Target, an M48 family peptidase from a Microbacteriaceae bacterium: MLEHLEDREWSFGFDSGRRRAGLCSYNDKRITVSKYLALVHSIDDVMQTVKHEIAHALVGPKEGHGKKWLATAKRIGYRNETYTGNEIAKAYAPYRGLCPNGHEHFRYQRPKRLYSCHHCASGFRKEYLIDWMARAS

Starting binder, a nanobody (VHH): QVQLQESGGGLVQAGGSLRLSCAGSGRTSSIILIAWFRQAPGKEREFVSSIYLDYGLRVYRDSVKGRFTIARDNAANAVYLQMNSLKPEDTAVYYCAADLEGEPGFYWGQGTQVTVSS

Predicted complex (target, then binder):
Amino acid sequence: MLEHLEDREWSFGFDSGRRRAGLCSYNDKRITVSKYLALVHSIDDVMQTVKHEIAHALVGPKEGHGKKWLATAKRIGYRNETYTGNEIAKAYAPYRGLCPNGHEHFRYQRPKRLYSCHHCASGFRKEYLIDWMARAS
Amino acid sequence: QVQLQESGGGLVQAGGSLRLSCAGSGRTSSIILIAWFRQAPGKEREFVSSIYLDYGLRVYRDSVKGRFTIARDNAANAVYLQMNSLKPEDTAVYYCAADLEGEPGFYWGQGTQVTVSS
């Protein structure tokens, strides 16, 4: 398990990720967490994302989210397997969009062009335009 | 339950060093992670460094990597944070936190003040 940790000193920082909660960079020996997560979640919730990424650092890049990864993650106290970048955006992105069929979309920046719902159809289709609104902050 | 007590804080000039210690009592054998956080007045509490005790993995905030060292002192049943090359921006209350197997959330110490004068 530790054979992937030749230097057991890693760095931690924040990134601007909008759709993922965290990232493990093996080449840089670096763990990052979305700054949007840190603005609005408890330290304990942020640490769940960090532990998810620490488990990747401990088991190496070939394990993905397999059994070895999961066993290691649980051993270091990871408990929340459902946290995703989409859930961060749903909670915190300032712009929410609805398509005519009710699919939700989220953006951190004001939409500057027309977008159509890819859940309704592949490619751009005017009958599935997303209707955007700013959310109360 | 676990109780944590920080020590080693104080006033130091820029470029100086301090060593913080986090001593635990109670169910210390269930601790899987010790972390240091810090909070300056008017700012949010921020991560500084952590150690995953079973694995020996150490993690540092970017701004302190290479200057701070976290390590376990088995003889004292404690974790320390060696802070070298201190800068005025390191001024904060430093908190030790412990994550226990099977329990959500951190146990927190009461904090120790570190002040770095220019």

In the starting design, the binder's CDR2 and adjoining framework pair backbone to backbone with the target strand around Trp10 and Phe12. CDR2 side chains reach the helical target residues Ile54, Leu58 and Ile76, while CDR3 and the framework cover target Ile43, Met47 and Lys51. Numbering is sequential along each chain, with no antibody scheme.

Nothing here is measured in a lab: every structure and outcome is a computed prediction. Each round modifies the best design so far and is judged against it, and only improvements carry forward.

## Round 1: Y52F, Y55Q

Problem: In CDR2, Tyr52 rests against target Ile54 and Ile76. Tyr55 contacts target Met1, Leu2, Leu58, Arg75 and Ile76, and hydrogen-bonds to Arg75. Should we expect these substitutions to boost binding?

Solution: No, expect a steep decline. No reliable complex emerges. Glutamine probably covers this largely hydrophobic patch poorly, though the lost hydroxyl at 52 may also matter.

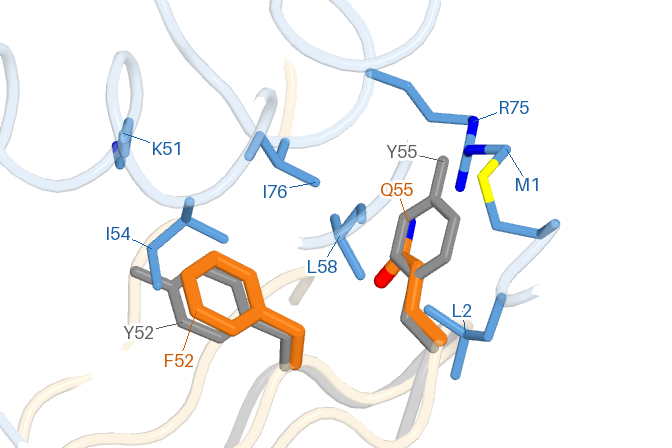
Y55Q and Y52F near target Ile54, Leu58, Arg75 and Ile76, with old side chains gray, new ones orange and target residues blue. Throughout, dashed lines are the polar contacts of just the one model drawn; some don't hold up in repeat predictions, and the text doesn't count them.

## Round 2: L57T, G105R

Problem: CDR2's Leu57 sits among target Arg8, Trp10, Ile54 and Leu58, while CDR3's Gly105 grazes target Asp44 and Arg79. Does the pair improve complementarity?

Solution: No, predicted binding worsens sharply, and the binder's placement becomes uncertain. Small, polar threonine may underfill the hydrophobic pocket, or the new arginine may repel target Arg79.

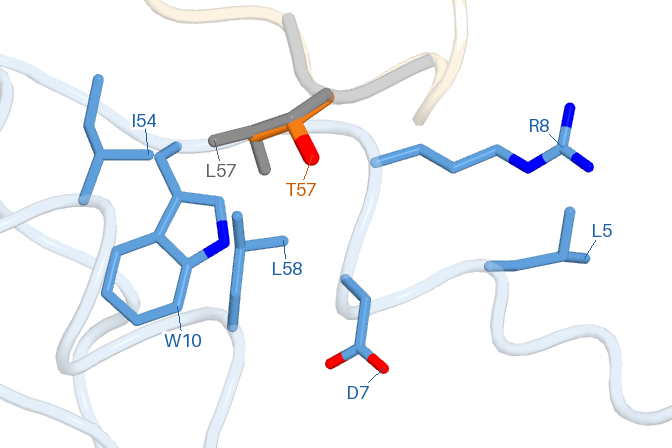
L57T with target Arg8, Trp10, Ile54 and Leu58.

## Round 3: L33K, Y55W, G56S, R58I

Problem: CDR1's Leu33 brushes target Met47 and Lys51, Tyr55 covers the patch around target Leu58, and Gly56 skims target Arg8. Arg58 pairs with the target strand and forms a salt bridge with its Glu9. Is binding preserved?

Solution: No, it is predicted to be greatly reduced, with no dependable pose. Isoleucine cannot keep the salt bridge, and Lys33 may repel target Lys51, but the causes cannot be separated.

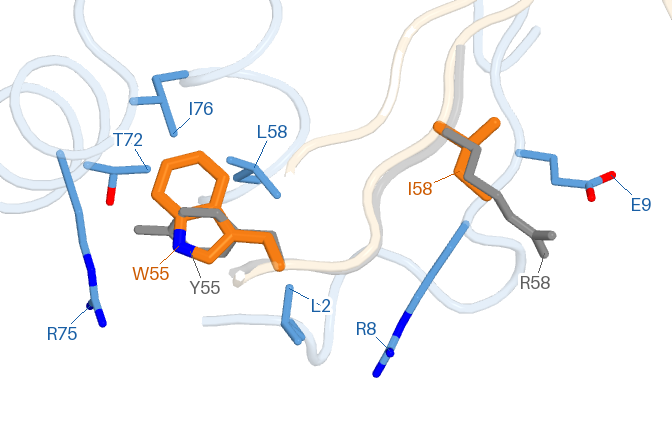
Y55W and R58I, laid onto the earlier design's pose, near target Glu9, Leu58 and Arg75.

## Round 4: L33Q, Y55I, D99N, P104L

Problem: Leu33 lightly touches target Met47 and Lys51, and Tyr55 spans target Leu2, Leu58 and Arg75. In CDR3, Asp99 forms a salt bridge with target Lys51, and Pro104 grazes target Arg79. Should we expect stronger binding?

Solution: No, expect a decline. Gln33 has no lasting contact, and Ile55 packs only against target Leu58. Asn99 bonds to the target's Ile76 backbone, and Leu104 reaches target Lys51, Gly77 and Arg79. These gains apparently fail to repay the lost salt bridge and aromatic packing.

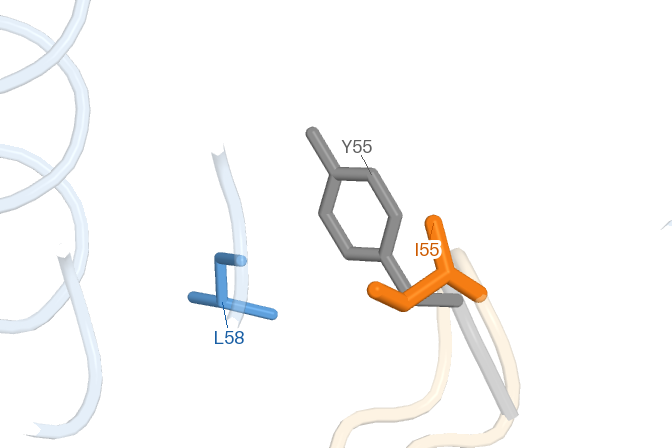
Y55I beside target Leu58, with the old binder laid onto the new pose.

## Round 5: D54R, L57T, V59P, F106W

Problem: In CDR2, Asp54 skims target Arg75, Leu57 occupies the pocket beside target Trp10, and Val59 brushes the target strand and Ile54. CDR3's Phe106 lies against target Ile43 and Met47. Does this set improve the fit?

Solution: No, modelled binding is much worse, with no trustworthy arrangement. Besides shrinking residue 57, the set puts a positive charge near target Arg75. Proline, lacking a backbone NH, may also distort the binder's pairing strand.

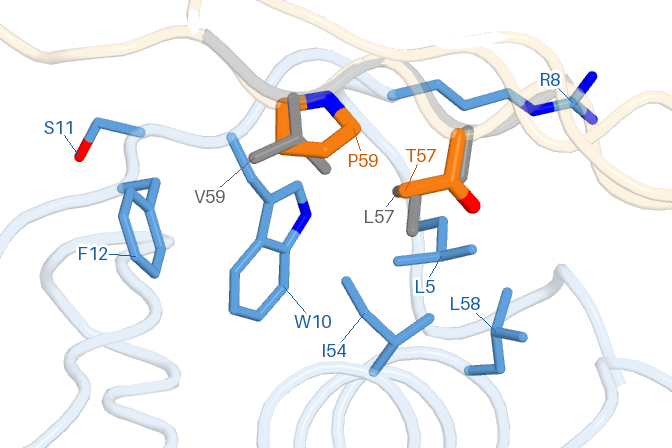
L57T and V59P, laid onto the earlier design's pose, near target Trp10, Phe12 and Ile54.

## Round 6: Y55M, D99K

Problem: Tyr55 hydrogen-bonds to target Arg75 and packs around it, while Asp99 pairs with target Lys51. Does binding survive these substitutions?

Solution: No, predicted binding falls steeply, and the complex cannot be placed reliably. Reversing the charge at 99 likely turns attraction into repulsion, while methionine gives up tyrosine's ring and hydroxyl.

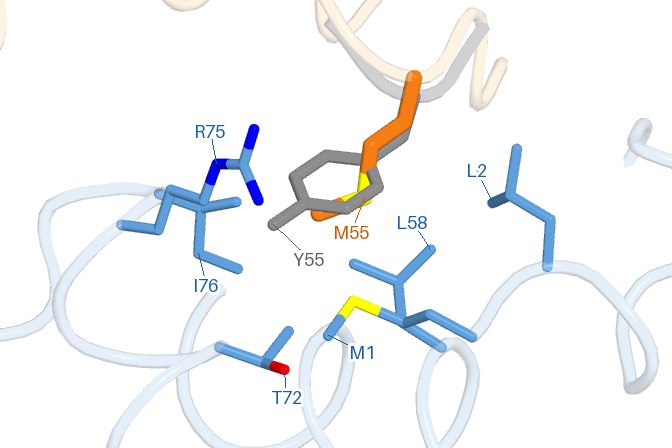
Y55M, laid onto the earlier design's pose, near target Leu2, Leu58, Arg75 and Ile76.

## Round 7: I32R, L57F

Problem: CDR1's Ile32 touches target Ile76, and Leu57 contacts target Arg8, Trp10, Ile54 and Leu58. Should we expect a boost?

Solution: Yes, a boost is likely, and this becomes the best design so far. Phe57 keeps leucine's partners and adds target Leu5 and Ala57, suggesting a better-filled pocket. Arg32 retains target Ile76 and bonds to the target's Arg75 backbone, despite the like charge of target Lys51 nearby. Either substitution could be responsible.

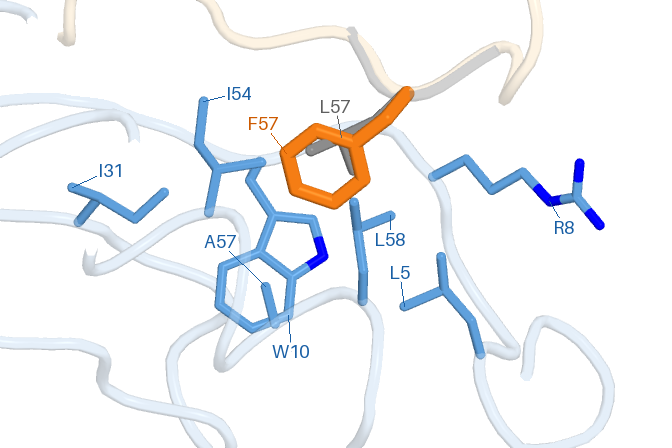
L57F with target Leu5, Trp10, Ile54, Ala57 and Leu58.

## Round 8: L33M, Y52W, Y55F, F106L

Problem: Leu33 grazes target Met47, and Phe106 rests on it. Tyr52 and Tyr55 both contact target Ile76, hydrogen-bonding to its backbone and to target Arg75, respectively. Is complementarity improved?

Solution: No, computed binding worsens greatly. Trp52 adds target Met47 and Lys51, and Phe55 keeps its packing, but both side-chain hydrogen bonds vanish. Met33 and Leu106 hardly reach the target. These losses may outweigh a new salt bridge from binder Asp54 to target Arg75.

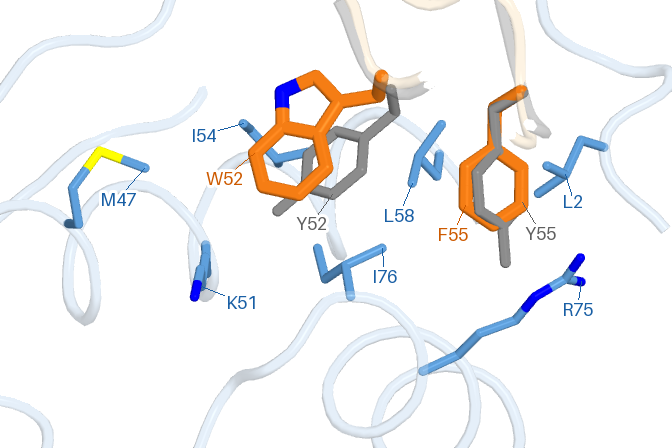
Y55F and Y52W near target Met47, Lys51, Arg75 and Ile76.

## Round 9: G56L, F57Y

Problem: Gly56 skims target Arg8, and Phe57 fills the pocket lined by target Trp10, Ile54, Ala57 and Leu58. Is binding preserved?

Solution: No, a large reduction is predicted, and no convincing pose remains. Tyrosine may bury an unpartnered hydroxyl, or leucine may strain a loop that needs glycine's flexibility.

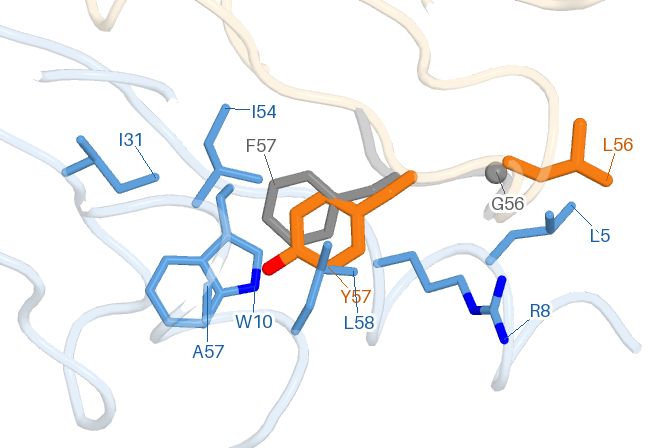
F57Y and G56L near target Arg8, Trp10, Ile54 and Leu58.

## Round 10: R32I, L33M, F57I, F106A

Problem: Arg32 bonds to the target's Arg75 backbone, and Phe57 fills the pocket beside target Trp10. Leu33 brushes target Met47, and Phe106 packs against it. Should we expect tighter binding?

Solution: No, expect a large decline. Ile32 loses the hydrogen bond, Met33 adds nothing, and Ala106 loses steady contact. Ile57 reaches only target Trp10, Ile54 and Leu58. The smaller side chains probably leave gaps.

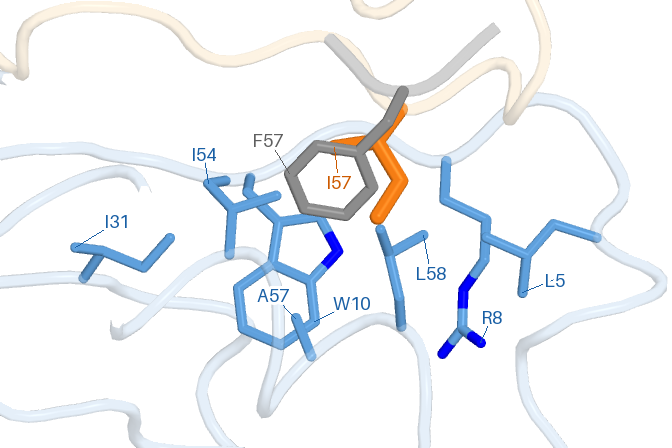
F57I with target Leu5, Trp10, Ile54, Ala57 and Leu58.

## Round 11: Y52M, Y55F

Problem: Tyr52 contacts target Ile54 and bonds to the target's Ile76 backbone. Tyr55 packs near target Leu58 and bonds to target Arg75. Do these substitutions improve the fit?

Solution: No, predicted binding is far weaker, without a reliable pose. As in round 8, both hydroxyls go, suggesting that this edge of the site needs some polar partners.

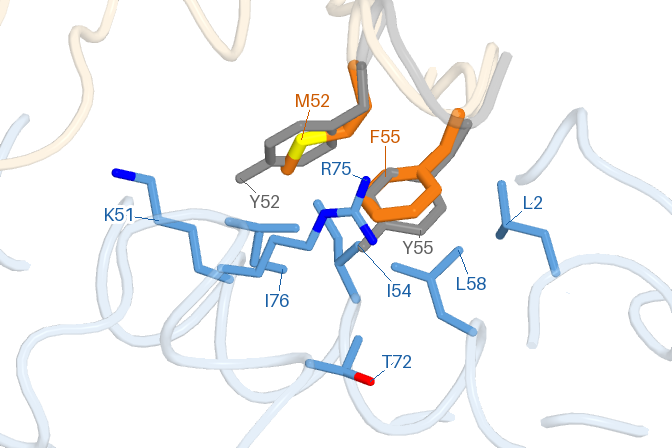
Y55F and Y52M near target Ile54, Leu58, Arg75 and Ile76.

## Round 12: L33F, G105S

Problem: Leu33 just reaches target Met47, and Gly105 grazes target Asp44 and Arg79. Is binding preserved?

Solution: Yes, it is essentially preserved in the prediction, so the best design so far stands. Phe33 and framework Phe37 now pack against target Met47, while Ser105 makes no steady contact. The contacts do not explain why the extra packing brings no gain.

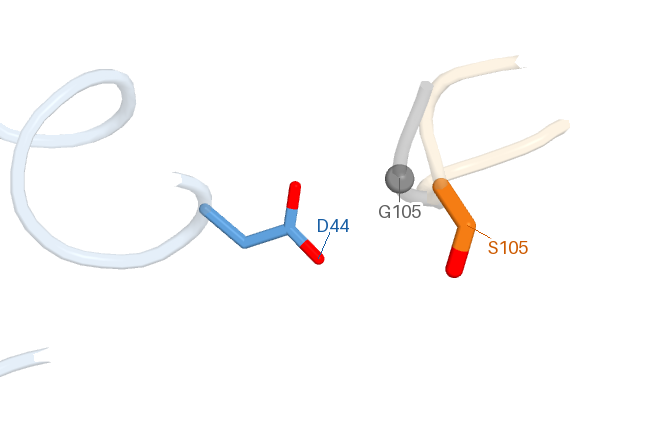
G105S near target Asp44.

## Round 13: L33W, Y55M, R58Y, F106Y

Problem: Leu33 and Phe106 meet target Met47, the former only lightly. Tyr55 contacts target Leu2, Leu58, Arg75 and Ile76, and Arg58 pairs with the target strand beside Glu9. Should we expect a boost?

Solution: No, expect a decline. Tyr58 keeps the strand pairing and Tyr106 keeps target Met47, but Met55 retains only a backbone bond to target Arg8. Trp33 takes over Tyr52's contacts with target Ile54 and the Ile76 backbone. Lost packing at 55 is a plausible cause.

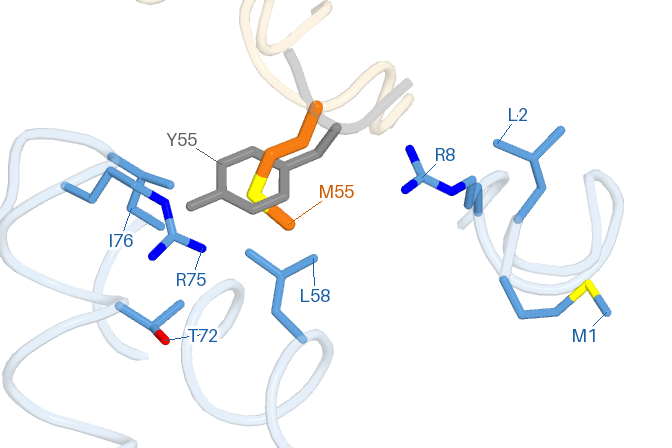
Y55M near target Leu2, Arg8, Leu58, Arg75 and Ile76.

## Round 14: V59L, E103R

Problem: Val59 rests against target Phe12, while CDR3's Glu103 has no steady partner. Does the pair improve complementarity?

Solution: Yes, predicted binding improves, giving a new best design so far. Leu59 spans target Trp10, Ser11 and Phe12, and binder Phe37, Phe47 and Phe106 gain packing at target Met47 or Ile43. Arg103 makes no steady contact, so leucine's longer reach is the likelier explanation, although it is not tested alone.

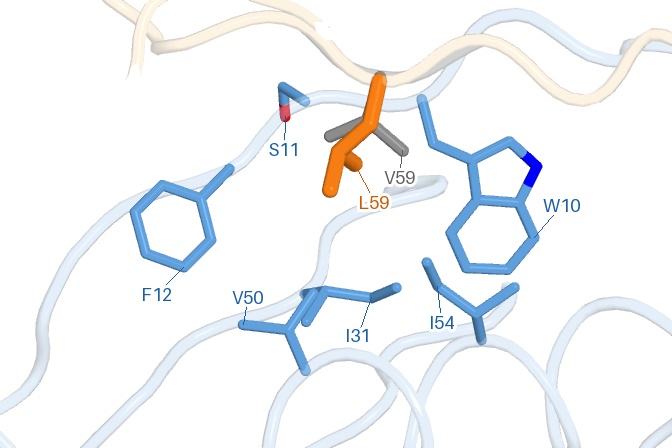
V59L with target Trp10, Ser11 and Phe12.

## Round 15: L33F, Y52D, L53F, G105S

Problem: Leu33 grazes target Met47, and Tyr52 contacts target Ile54 and Ile76, bonding to the latter's backbone. CDR2's Leu53 has no steady partner, and Gly105's backbone bonds to target Asp44. Is binding preserved?

Solution: It is predicted to be preserved and improved, and the substitutions are kept. Phe33 packs against target Met47, Lys51 and Ile54, while Asp52 retains only target Ile76. Phe53 has no steady contact, and Ser105 merely brushes target Asp44. L33F with G105S was neutral in round 12, so shrinking residue 52 may make room for Phe33, though Phe53 and the changed background could contribute.

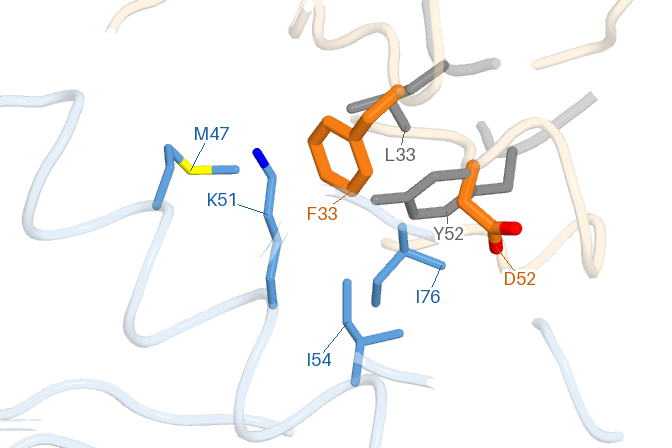
L33F and Y52D with target Met47, Lys51, Ile54 and Ile76.

## What this target wants

The best design overall carries I32R, L33F, Y52D, L53F, L57F, V59L, E103R and G105S. Its interface is confidently modelled, and its predicted binding is far better than the start's.

Final sequence: QVQLQESGGGLVQAGGSLRLSCAGSGRTSSIRFIAWFRQAPGKEREFVSSIDFDYGFRLYRDSVKGRFTIARDNAANAVYLQMNSLKPEDTAVYYCAADLEGRPSFYWGQGTQVTVSS

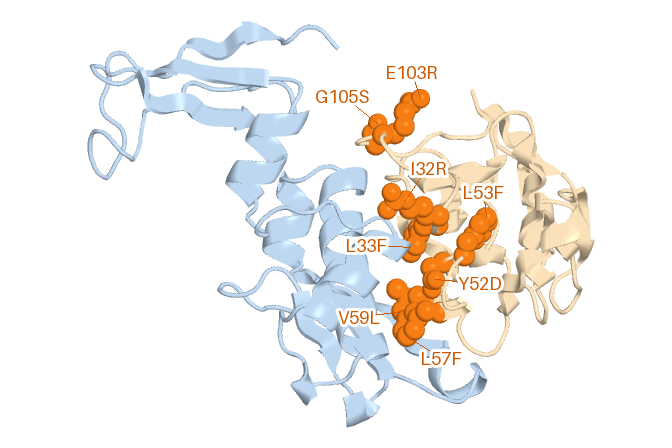
The whole final complex, with the target pale blue, the binder pale orange and side chains that differ from the start as orange spheres.

The predictions favor backbone pairing of binder Arg58, Tyr60 and Asp62 with target Arg8, Trp10 and Phe12, flanked by hydrophobic side chains. These are phenylalanine at 57, in the pocket beside target Trp10 and Leu58, and leucine at 59, against target Phe12. They also favor tyrosine at 55, near target Arg75 and Ile76, and aromatic cover over target Ile43 and Met47 from binder Phe37, Phe47, Phe106 and Trp108. Phe33 looks useful alongside the small, polar Asp52.

Among charged and polar contacts, the favored design pairs binder Asp99 with target Lys51, Asp54 with Arg75, Arg58 with Glu9 and Asp62 with Arg30. Binder Arg32 bonds to the backbone of target Lys74.

The predictions argue against threonine, isoleucine or tyrosine at 57, against replacing Tyr55 or Phe106, and against removing the negative charge at 99. Because every round combines substitutions, each of these preferences remains an inference.